Designing an antibody against a DUF4428 domain-containing protein

An exposed loop poses a mixed chemical problem: its nonpolar side chains favor burial, while its backbone needs hydrogen bonds to replace those lost with water. This site on the DUF4428 domain-containing protein of Secundilactobacillus collinoides combines such loops with polar and charged helical residues.

Target sequence: MAFCPIDRTRIGVLSFWKVKDGVICNTCGRKIGLIHGIDDAEEIARSYTVDELKELVSNHQQVSRKHAKVQYS

Starting antibody Fv: VH: EVQLQQSGPELVKPGASVKISCKASGYTFTKNIMNWVKQSHGKNLEWIGLIYPDNDYTRYNQKFKGKATLTVDKSSRTAYMELLSLTSEDSAVYYCARVKPPGSAMDVWGAGTTVTVSS VL: DIQMTQTTSSLSASLGDRVTISCRASQDIDFNLHWYQQKPDGTVNLLIFYADFLQSGVPSRFSGSGSGTDYSLTISNLEQEDIATYFCQQIDDDVITFGGGTKLEIK

Structure prediction before any mutation:
């Protein structure tokens, strides 16, 4: 059983985000603009580290599609 | 094309058991969650449980623990649900439905299997 | 467990109407809410996921809204093919619950 490194909620099999160096819960993903089923959402999530995402959540900021392109171009 | 093909209708006697199947095609069976849903009297949907074929992880609605057992056969890409100690309350249409992780929406449903328990 | 309530079990409307179907959760579900359409022949289709995102292939006259405990499905410009029963679904801790359904008929 895994727990989200950002808010410590339990992470199940139905709703989570795979990021560069771990997994986070759906709630933390949604706070930063990650929505399952939207194009490129998984690619964008994988371009961020857990620490980068903690900072986004703390600062009430959103993920950037531009971040994903810089990381892989 | 993603498809879920369910086994045909079942007519069974009270006290017996029944095992219905859901054969998956068009996606990686082991990387997706299979759910089972009961619909009584053409109205209410009740979630029975889920199984993740990769590791056989299961999660059940508490109401269906002891009633339903979920299994998979990875080689045939088939999910199974067995219902035990059947009563008239088990007469329903049963659906399988896929969730593609990391999402939680059931984006593909089978056509349903009617189970009729006759006294 | 989280309970999902659709207070309207049956709704009758005219072609071209705008209808809204409501779904309420017993606690905050943070947009973890999906909408399904079940046609009279039993076919079930996903319409809306995570409260307000439209599934591929679903007409734009369907939309979702809401937050917290209160969510809605809106169907604009009703068509004959919209005769169906509509269910909401939530997820919490890998446990899934459906609303009781709202049957839509065209008068």
């Amino acid at each position: 059983m895994a727990f989200c490194p950002i808010d410590r909620t339990r992470i199940g099999v139905l709703s989570f985000w795979k990021v560069k160096d771990g997994v986070i819960c759906n709630t933390c993903g949604r706070k930063i603009g990650l929505i399952h089923g939207i194009d490129d959402a998984e690619e964008i999530a994988r371009s961020y580290t857990v620490d980068e995402l903690k900072e986004l959540v703390s600062n009430h900021q959103q993920v950037s599609r531009k971040h994903a392109k810089v990381q892989y171009s | 094309e993603v498809q879920l093909q369910q086994s045909g209708p079942e007519l069974v006697k009270p006290g017996a058991s029944v095992k219905i199947s859901c054969k998956a095609s068009g996606y990686t069976f082991t990387k997706n969650i299979m759910n089972w849903v009961k619909q009584s009297h053409g109205k209410n949907l009740e979630w029975i449980g889920l199984i993740y074929p990769d590791n056989d992880y299961t999660r059940y609605n508490q109401k269906f623990k002891g009633k339903a057992t979920l299994t998979v056969d990875k080689s045939s890409r088939t999910a199974y649900m067995e219902l035990l100690s059947l009563t008239s309350e088990d007469s329903a249409v049963y659906y399988c439905a896929r969730v593609k992780p990391p999402g939680s929406a059931m984006d593909v449903w089978g056509a349903g299997t009617t189970v009729t328990v006759s006294s | 467990d989280i309970q999902m309530t659709q207070t309207t079990s049956s709704l009758s409307a005219s072609l071209g109407d705008r209808v809204t179907i409501s779904c309420r959760a017993s606690q905050d579900i943070d947009f973890n809410l999906h909408w399904y359409q079940q046609k009279p022949d039993g076919t079930v289709n996903l319409l809306i996921f995570y409260a307000d995102f439209l599934q591929s292939g679903v007409p734009s006259r369907f939309s979702g809204s809401g937050s917290g405990t209160d969510y809605s499905l809106t169907i604009s410009n009703l068509e004959q093919e919209d005769i169906a029963t509509y269910f909401c679904q939530q997820i919490d801790d890998d446990v899934i619950t459906f609303g009781g359904g709202t049957k839509l008929e065209i008068k």

All structures and effects on binding here are a prediction model's plausible guesses, not measurements. Binder residues are marked VH or VL, and unmarked residues belong to the target. Numbering runs sequentially along each chain. Each step mutates the parent sequence, the best design so far.

Initially, VH I33, VH L50, VL I91 and others surround target L14, while VH S104 and VL D94 hydrogen-bond to its backbone. Aromatic VL side chains cover I35 through I38, and VL D93 forms a salt bridge with R10.

Step 1 combines VH I33->E, VH S104->P, VL N32->Q and VL F49->N. Note that this set weakens predicted affinity. The variant has no reliable pose, so explanations are inferences. Glutamate puts charge beside nonpolar V13 and L14, and proline, lacking an amide hydrogen, may disrupt the backbone bond to L14.

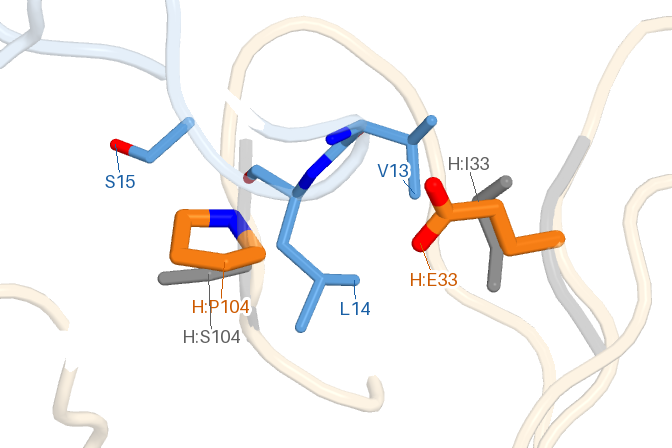
VH I33->E and VH S104->P overlaid on the parent pose near V13, L14 and S15, with old side chains gray, new ones orange and target residues blue. Each close-up shows one of several predicted models, with close polar atoms joined by dashes; the description keeps to bonds found in a majority of the models.

With VH I33->F, VH Y57->D, VL F49->W and VL D93->N in step 2, computed binding comes out weaker than for the parent sequence. The new contacts are uncertain, but neutral asparagine cannot keep the salt bridge to R10, and aspartate seems a poor replacement for tyrosine against V13.

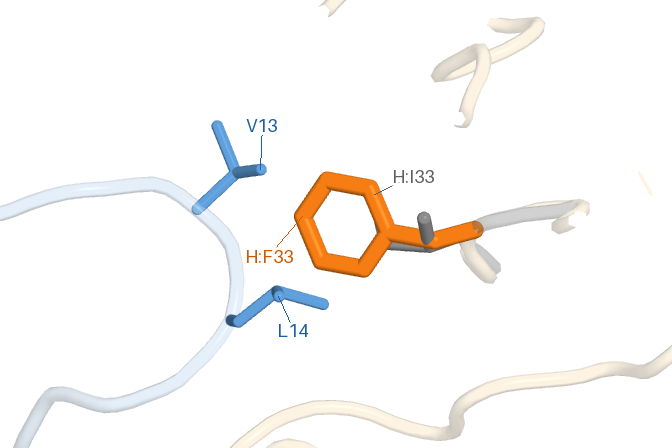
VH I33->F overlaid on the parent pose beside V13 and L14.

The step 3 variant, VH L50->I, VH S104->Y, VL F49->Y and VL D93->G, probably binds worse, judging by the prediction. It finds no convincing placement. Glycine removes the charge paired with R10, and tyrosine may be too large for serine's place against L14.

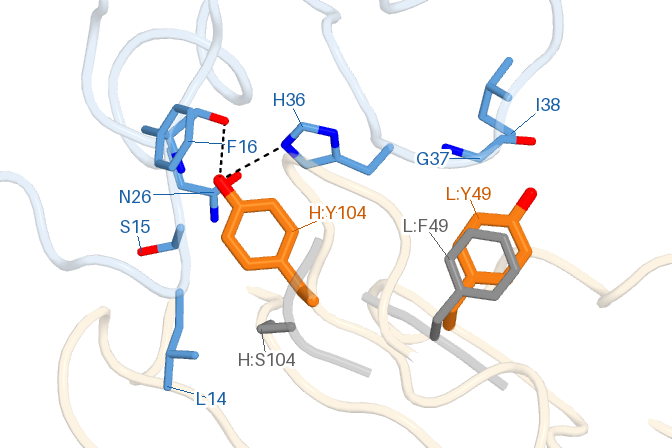
VH S104->Y and VL F49->Y, with target residues including L14, H36 and G37.

The step 4 variant, VH L50->E with VL D30->I, shows poorer predicted binding. The original aspartate only grazes T27 and R30, whereas the leucine rests on L14. Burying a carboxylate there is a plausible cost, though no dependable pose confirms it.

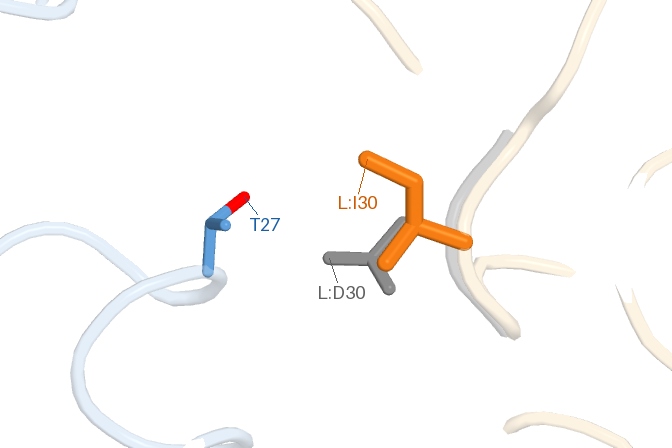
VL D30->I overlaid on the parent pose near T27.

According to the prediction, step 5, VL D30->E with VL F53->N, makes the binder better at holding the target. Glutamate, one carbon longer, now hydrogen-bonds to T27. Asparagine gives up the ring's contact with I35 but stays against I38. The added reach may help, although neither mutation is tested alone. Both enter the parent sequence.

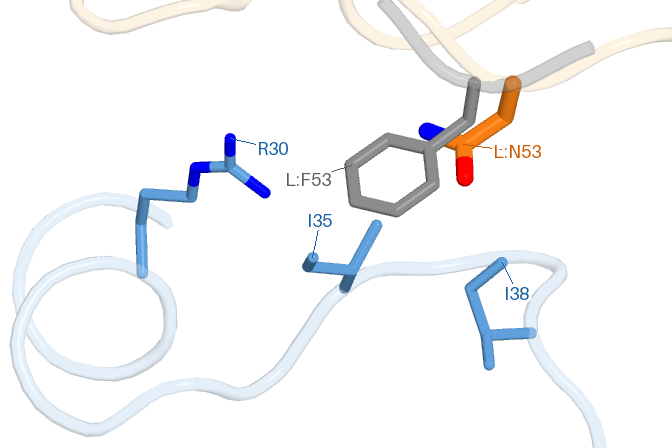
VL F53->N beside R30, I35 and I38.

Step 6 introduces VH L50->E, VH G103->S, VL F49->I and VL D93->E. Note that predicted affinity falls sharply. No clear pose emerges. Glutamate again replaces a leucine in a nonpolar setting, now against both V13 and L14, and serine adds a side chain where glycine brushes L14, S15 and H36. Either could contribute.

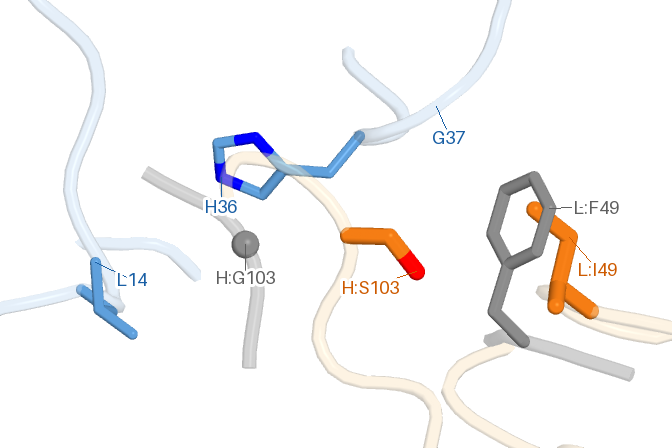
VL F49->I and VH G103->S near L14, H36 and G37.

With VH S104->P, VL E30->D, VL F31->E and VL I91->R in step 7, modelled binding comes out far weaker. The geometry is unresolved, but arginine would bring bulk and charge against L14, proline again threatens backbone pairing, and the shorter aspartate may miss T27.

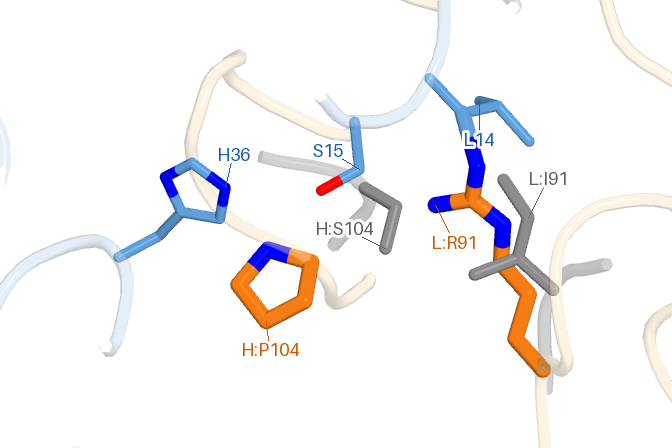
VL I91->R and VH S104->P near L14, S15 and H36.

The step 8 variant, VH S104->V, VL E30->S, VL Y50->S and VL D94->E, is expected to bind much worse. Only the parent's contacts are trustworthy. There, VL Y50 hydrogen-bonds to S15 and covers I35 and H36, a span serine can hardly match. Lengthening VL D94 may also misalign its bonds to the V13 and L14 backbone, despite preserving charge.

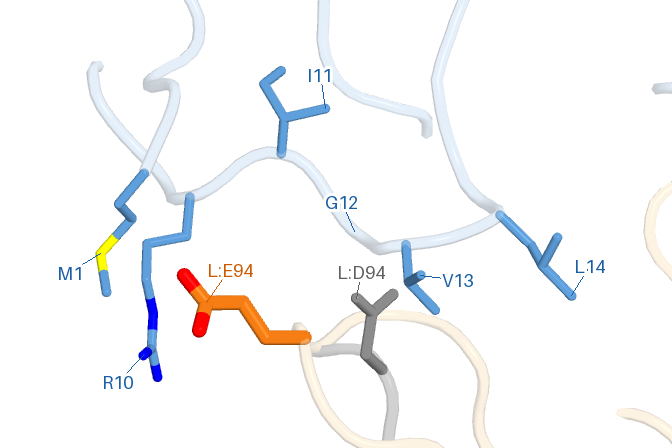
VL D94->E beside the target stretch from R10 to L14.

The step 9 variant, VH P101->F, VL N32->D, VL V95->W and VL I96->T, shows better predicted binding. VH F101 lies against E42, whereas proline meets F16. VL D32 loses the hydrogen bond to N26, VL W95 just grazes L14, and VL T96 retains packing there.

The whole pose also shifts. VH I33 leaves V13 and L14, VH W47 meets L14, and VH Y52 reaches F16 and the V13 backbone. VH G103 and VL D93 now pair backbone to backbone with that loop, while VL E30 and VL Y50 bond to R30. The gain may reflect this rearrangement more than any one side chain. All four mutations carry forward.

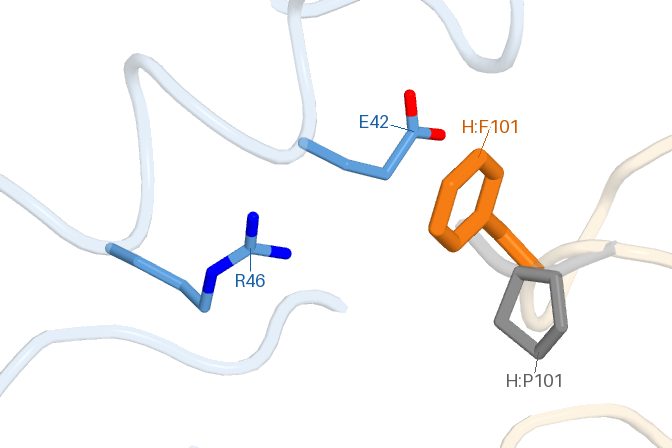
VH P101->F near E42 and R46, with the old binder overlaid on the new pose.

According to the prediction, step 10, VH G103->R with VL F31->L, makes the binder much worse at holding the target. The variant cannot be placed reliably. VL F31 only skims R30, so suspicion falls on losing glycine, whose small size and flexibility may permit its backbone bond to L14.

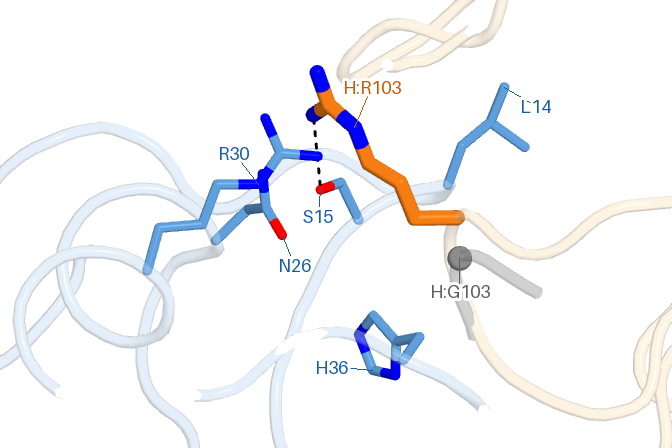
VH G103->R among L14, S15, N26, R30 and H36.

Step 11 pairs VL E30->D with VL W95->T. Note that the pair lowers predicted affinity. Aspartate keeps the salt bridge and backbone hydrogen bond with R30, and threonine grazes L14 as tryptophan does. The contacts do not explain this loss.

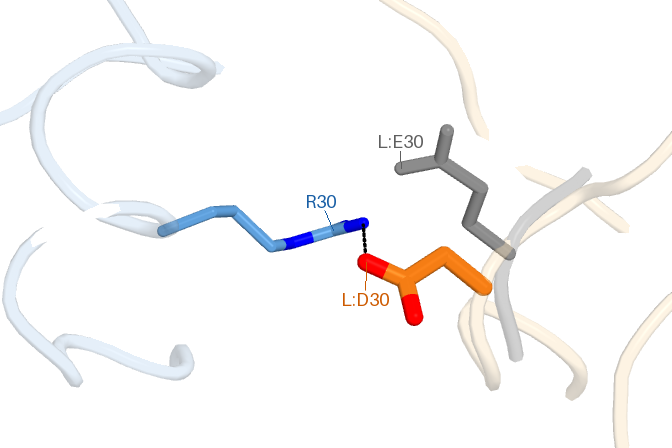
VL E30->D beside R30.

With VH Y52->F, VH F101->L, VL Y50->D and VL D93->E in step 12, computed binding comes out far weaker. No pose is credible, but the chemistry suggests causes. VH F52 lacks a hydroxyl to offer the V13 backbone, and VL D50 substitutes a small charged group for the ring covering R30, I35 and I38.

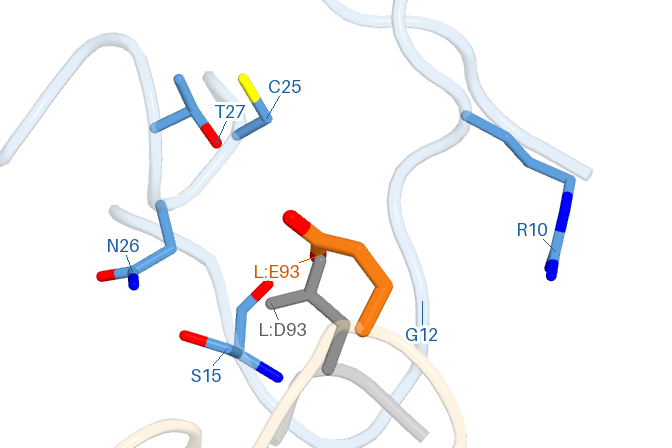
VL D93->E, with target residues including R10, S15 and N26.

The step 13 variant, VH Y52->I, VH F101->T, VH G103->F and VL E30->D, is predicted to bind much worse. Its placement is uncertain. Aromatic rings disappear from beside F16 and E42, while a new one may crowd the spot where glycine pairs with L14.

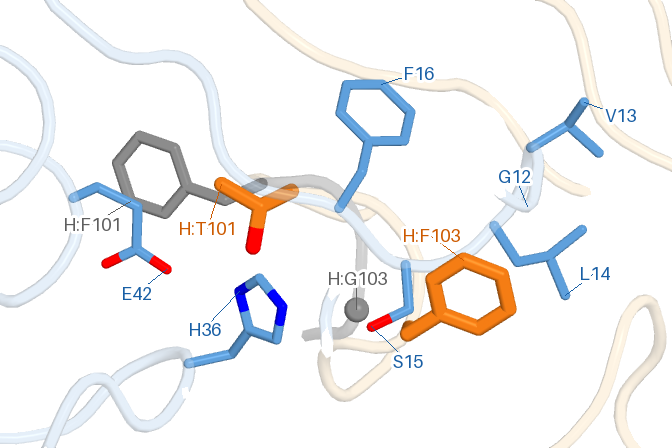
VH G103->F and VH F101->T overlaid on the parent pose near L14, F16, H36 and E42.

The step 14 variant, VH R59->V with VL F49->I, shows better modelled binding. Valine keeps the contact with V13 without arginine's charge, and isoleucine, at a framework position, reaches I38 as well as G37. Both plausibly suit these nonpolar surfaces. Elsewhere, VL D93 extends its backbone pairing to S15 and VL D94 settles against V13, while VH Y52 releases V13 and F16, and VH Y57 leaves V13. Both mutations are kept, including one that also appears in the losing set of step 6.

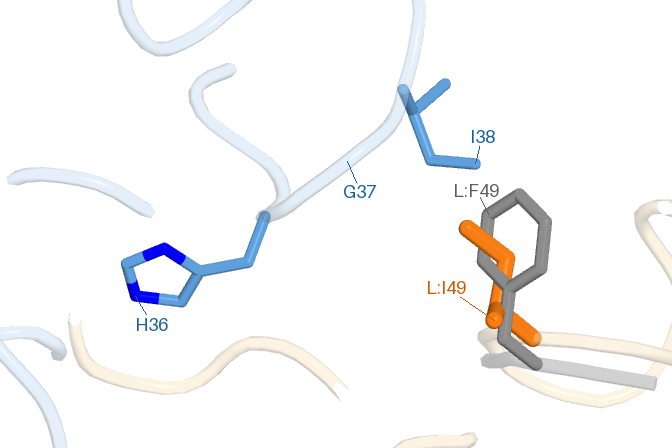
VL F49->I beside H36, G37 and I38.

According to the prediction, step 15, VH G103->L with VL Y50->F, leaves the binder far worse at holding the target. Leucine may obstruct the close approach to L14, and phenylalanine lacks the hydroxyl for bonding to R30. With the mutations combined and no firm pose, these costs cannot be separated.

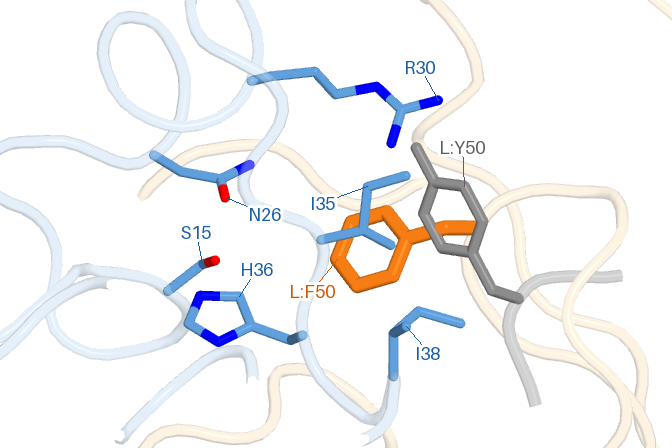
VL Y50->F among S15, N26, R30, I35, H36 and I38.

Step 16 brings VH V59->E, VH G103->A, VH S104->T and VL Y50->F. Note that expected affinity drops steeply. Again the pose is unsettled. Even alanine may be too large in glycine's place, but the missing tyrosine hydroxyl or the new charge beside V13 could also be responsible.

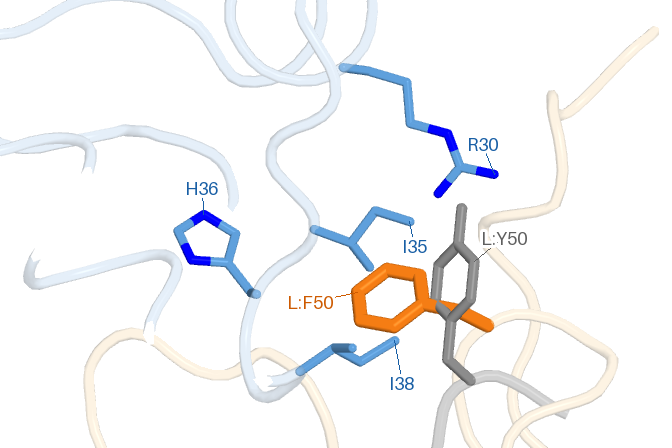
VL Y50->F near R30, I35, H36 and I38.

The best design is the step 14 sequence, carrying VH R59->V and VH P101->F with the VL mutations D30->E, N32->D, F49->I, F53->N, V95->W and I96->T. It is predicted to bind far better than the start, with moderate confidence in its modelled interface.

Final sequence: VH: EVQLQQSGPELVKPGASVKISCKASGYTFTKNIMNWVKQSHGKNLEWIGLIYPDNDYTVYNQKFKGKATLTVDKSSRTAYMELLSLTSEDSAVYYCARVKFPGSAMDVWGAGTTVTVSS VL: DIQMTQTTSSLSASLGDRVTISCRASQDIEFDLHWYQQKPDGTVNLLIIYADNLQSGVPSRFSGSGSGTDYSLTISNLEQEDIATYFCQQIDDDWTTFGGGTKLEIK

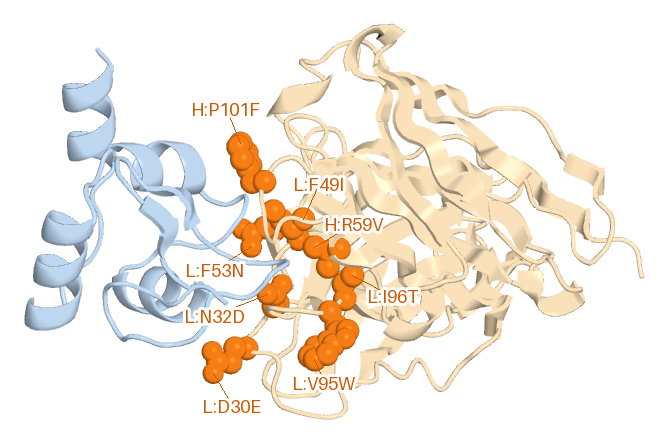
The final complex, with the target pale blue, the binder pale orange and side chains that differ from the start as orange spheres.

The predictions favor a binder that pairs with the backbone of target V13 through S15, using VH G103 and VL D93, and surrounds L14 with uncharged side chains: VH W47, VH L50 and VL T96. VH V59 offers V13 a nonpolar surface, VH P102 meets F16 and H36, and VH F101 rests on E42. Acidic side chains answer the arginines, VL D94 at R10 and VL E30 at R30. VL I49 and the ring of VL Y50 cover the I35 and I38 patch, with the tyrosine also hydrogen-bonding to R30.

The predictions disfavor new charges in the packing around L14, any side chain at VH 103, and replacing tyrosine at VL 50. Because every step changes several residues, these preferences remain inferences from recurring patterns.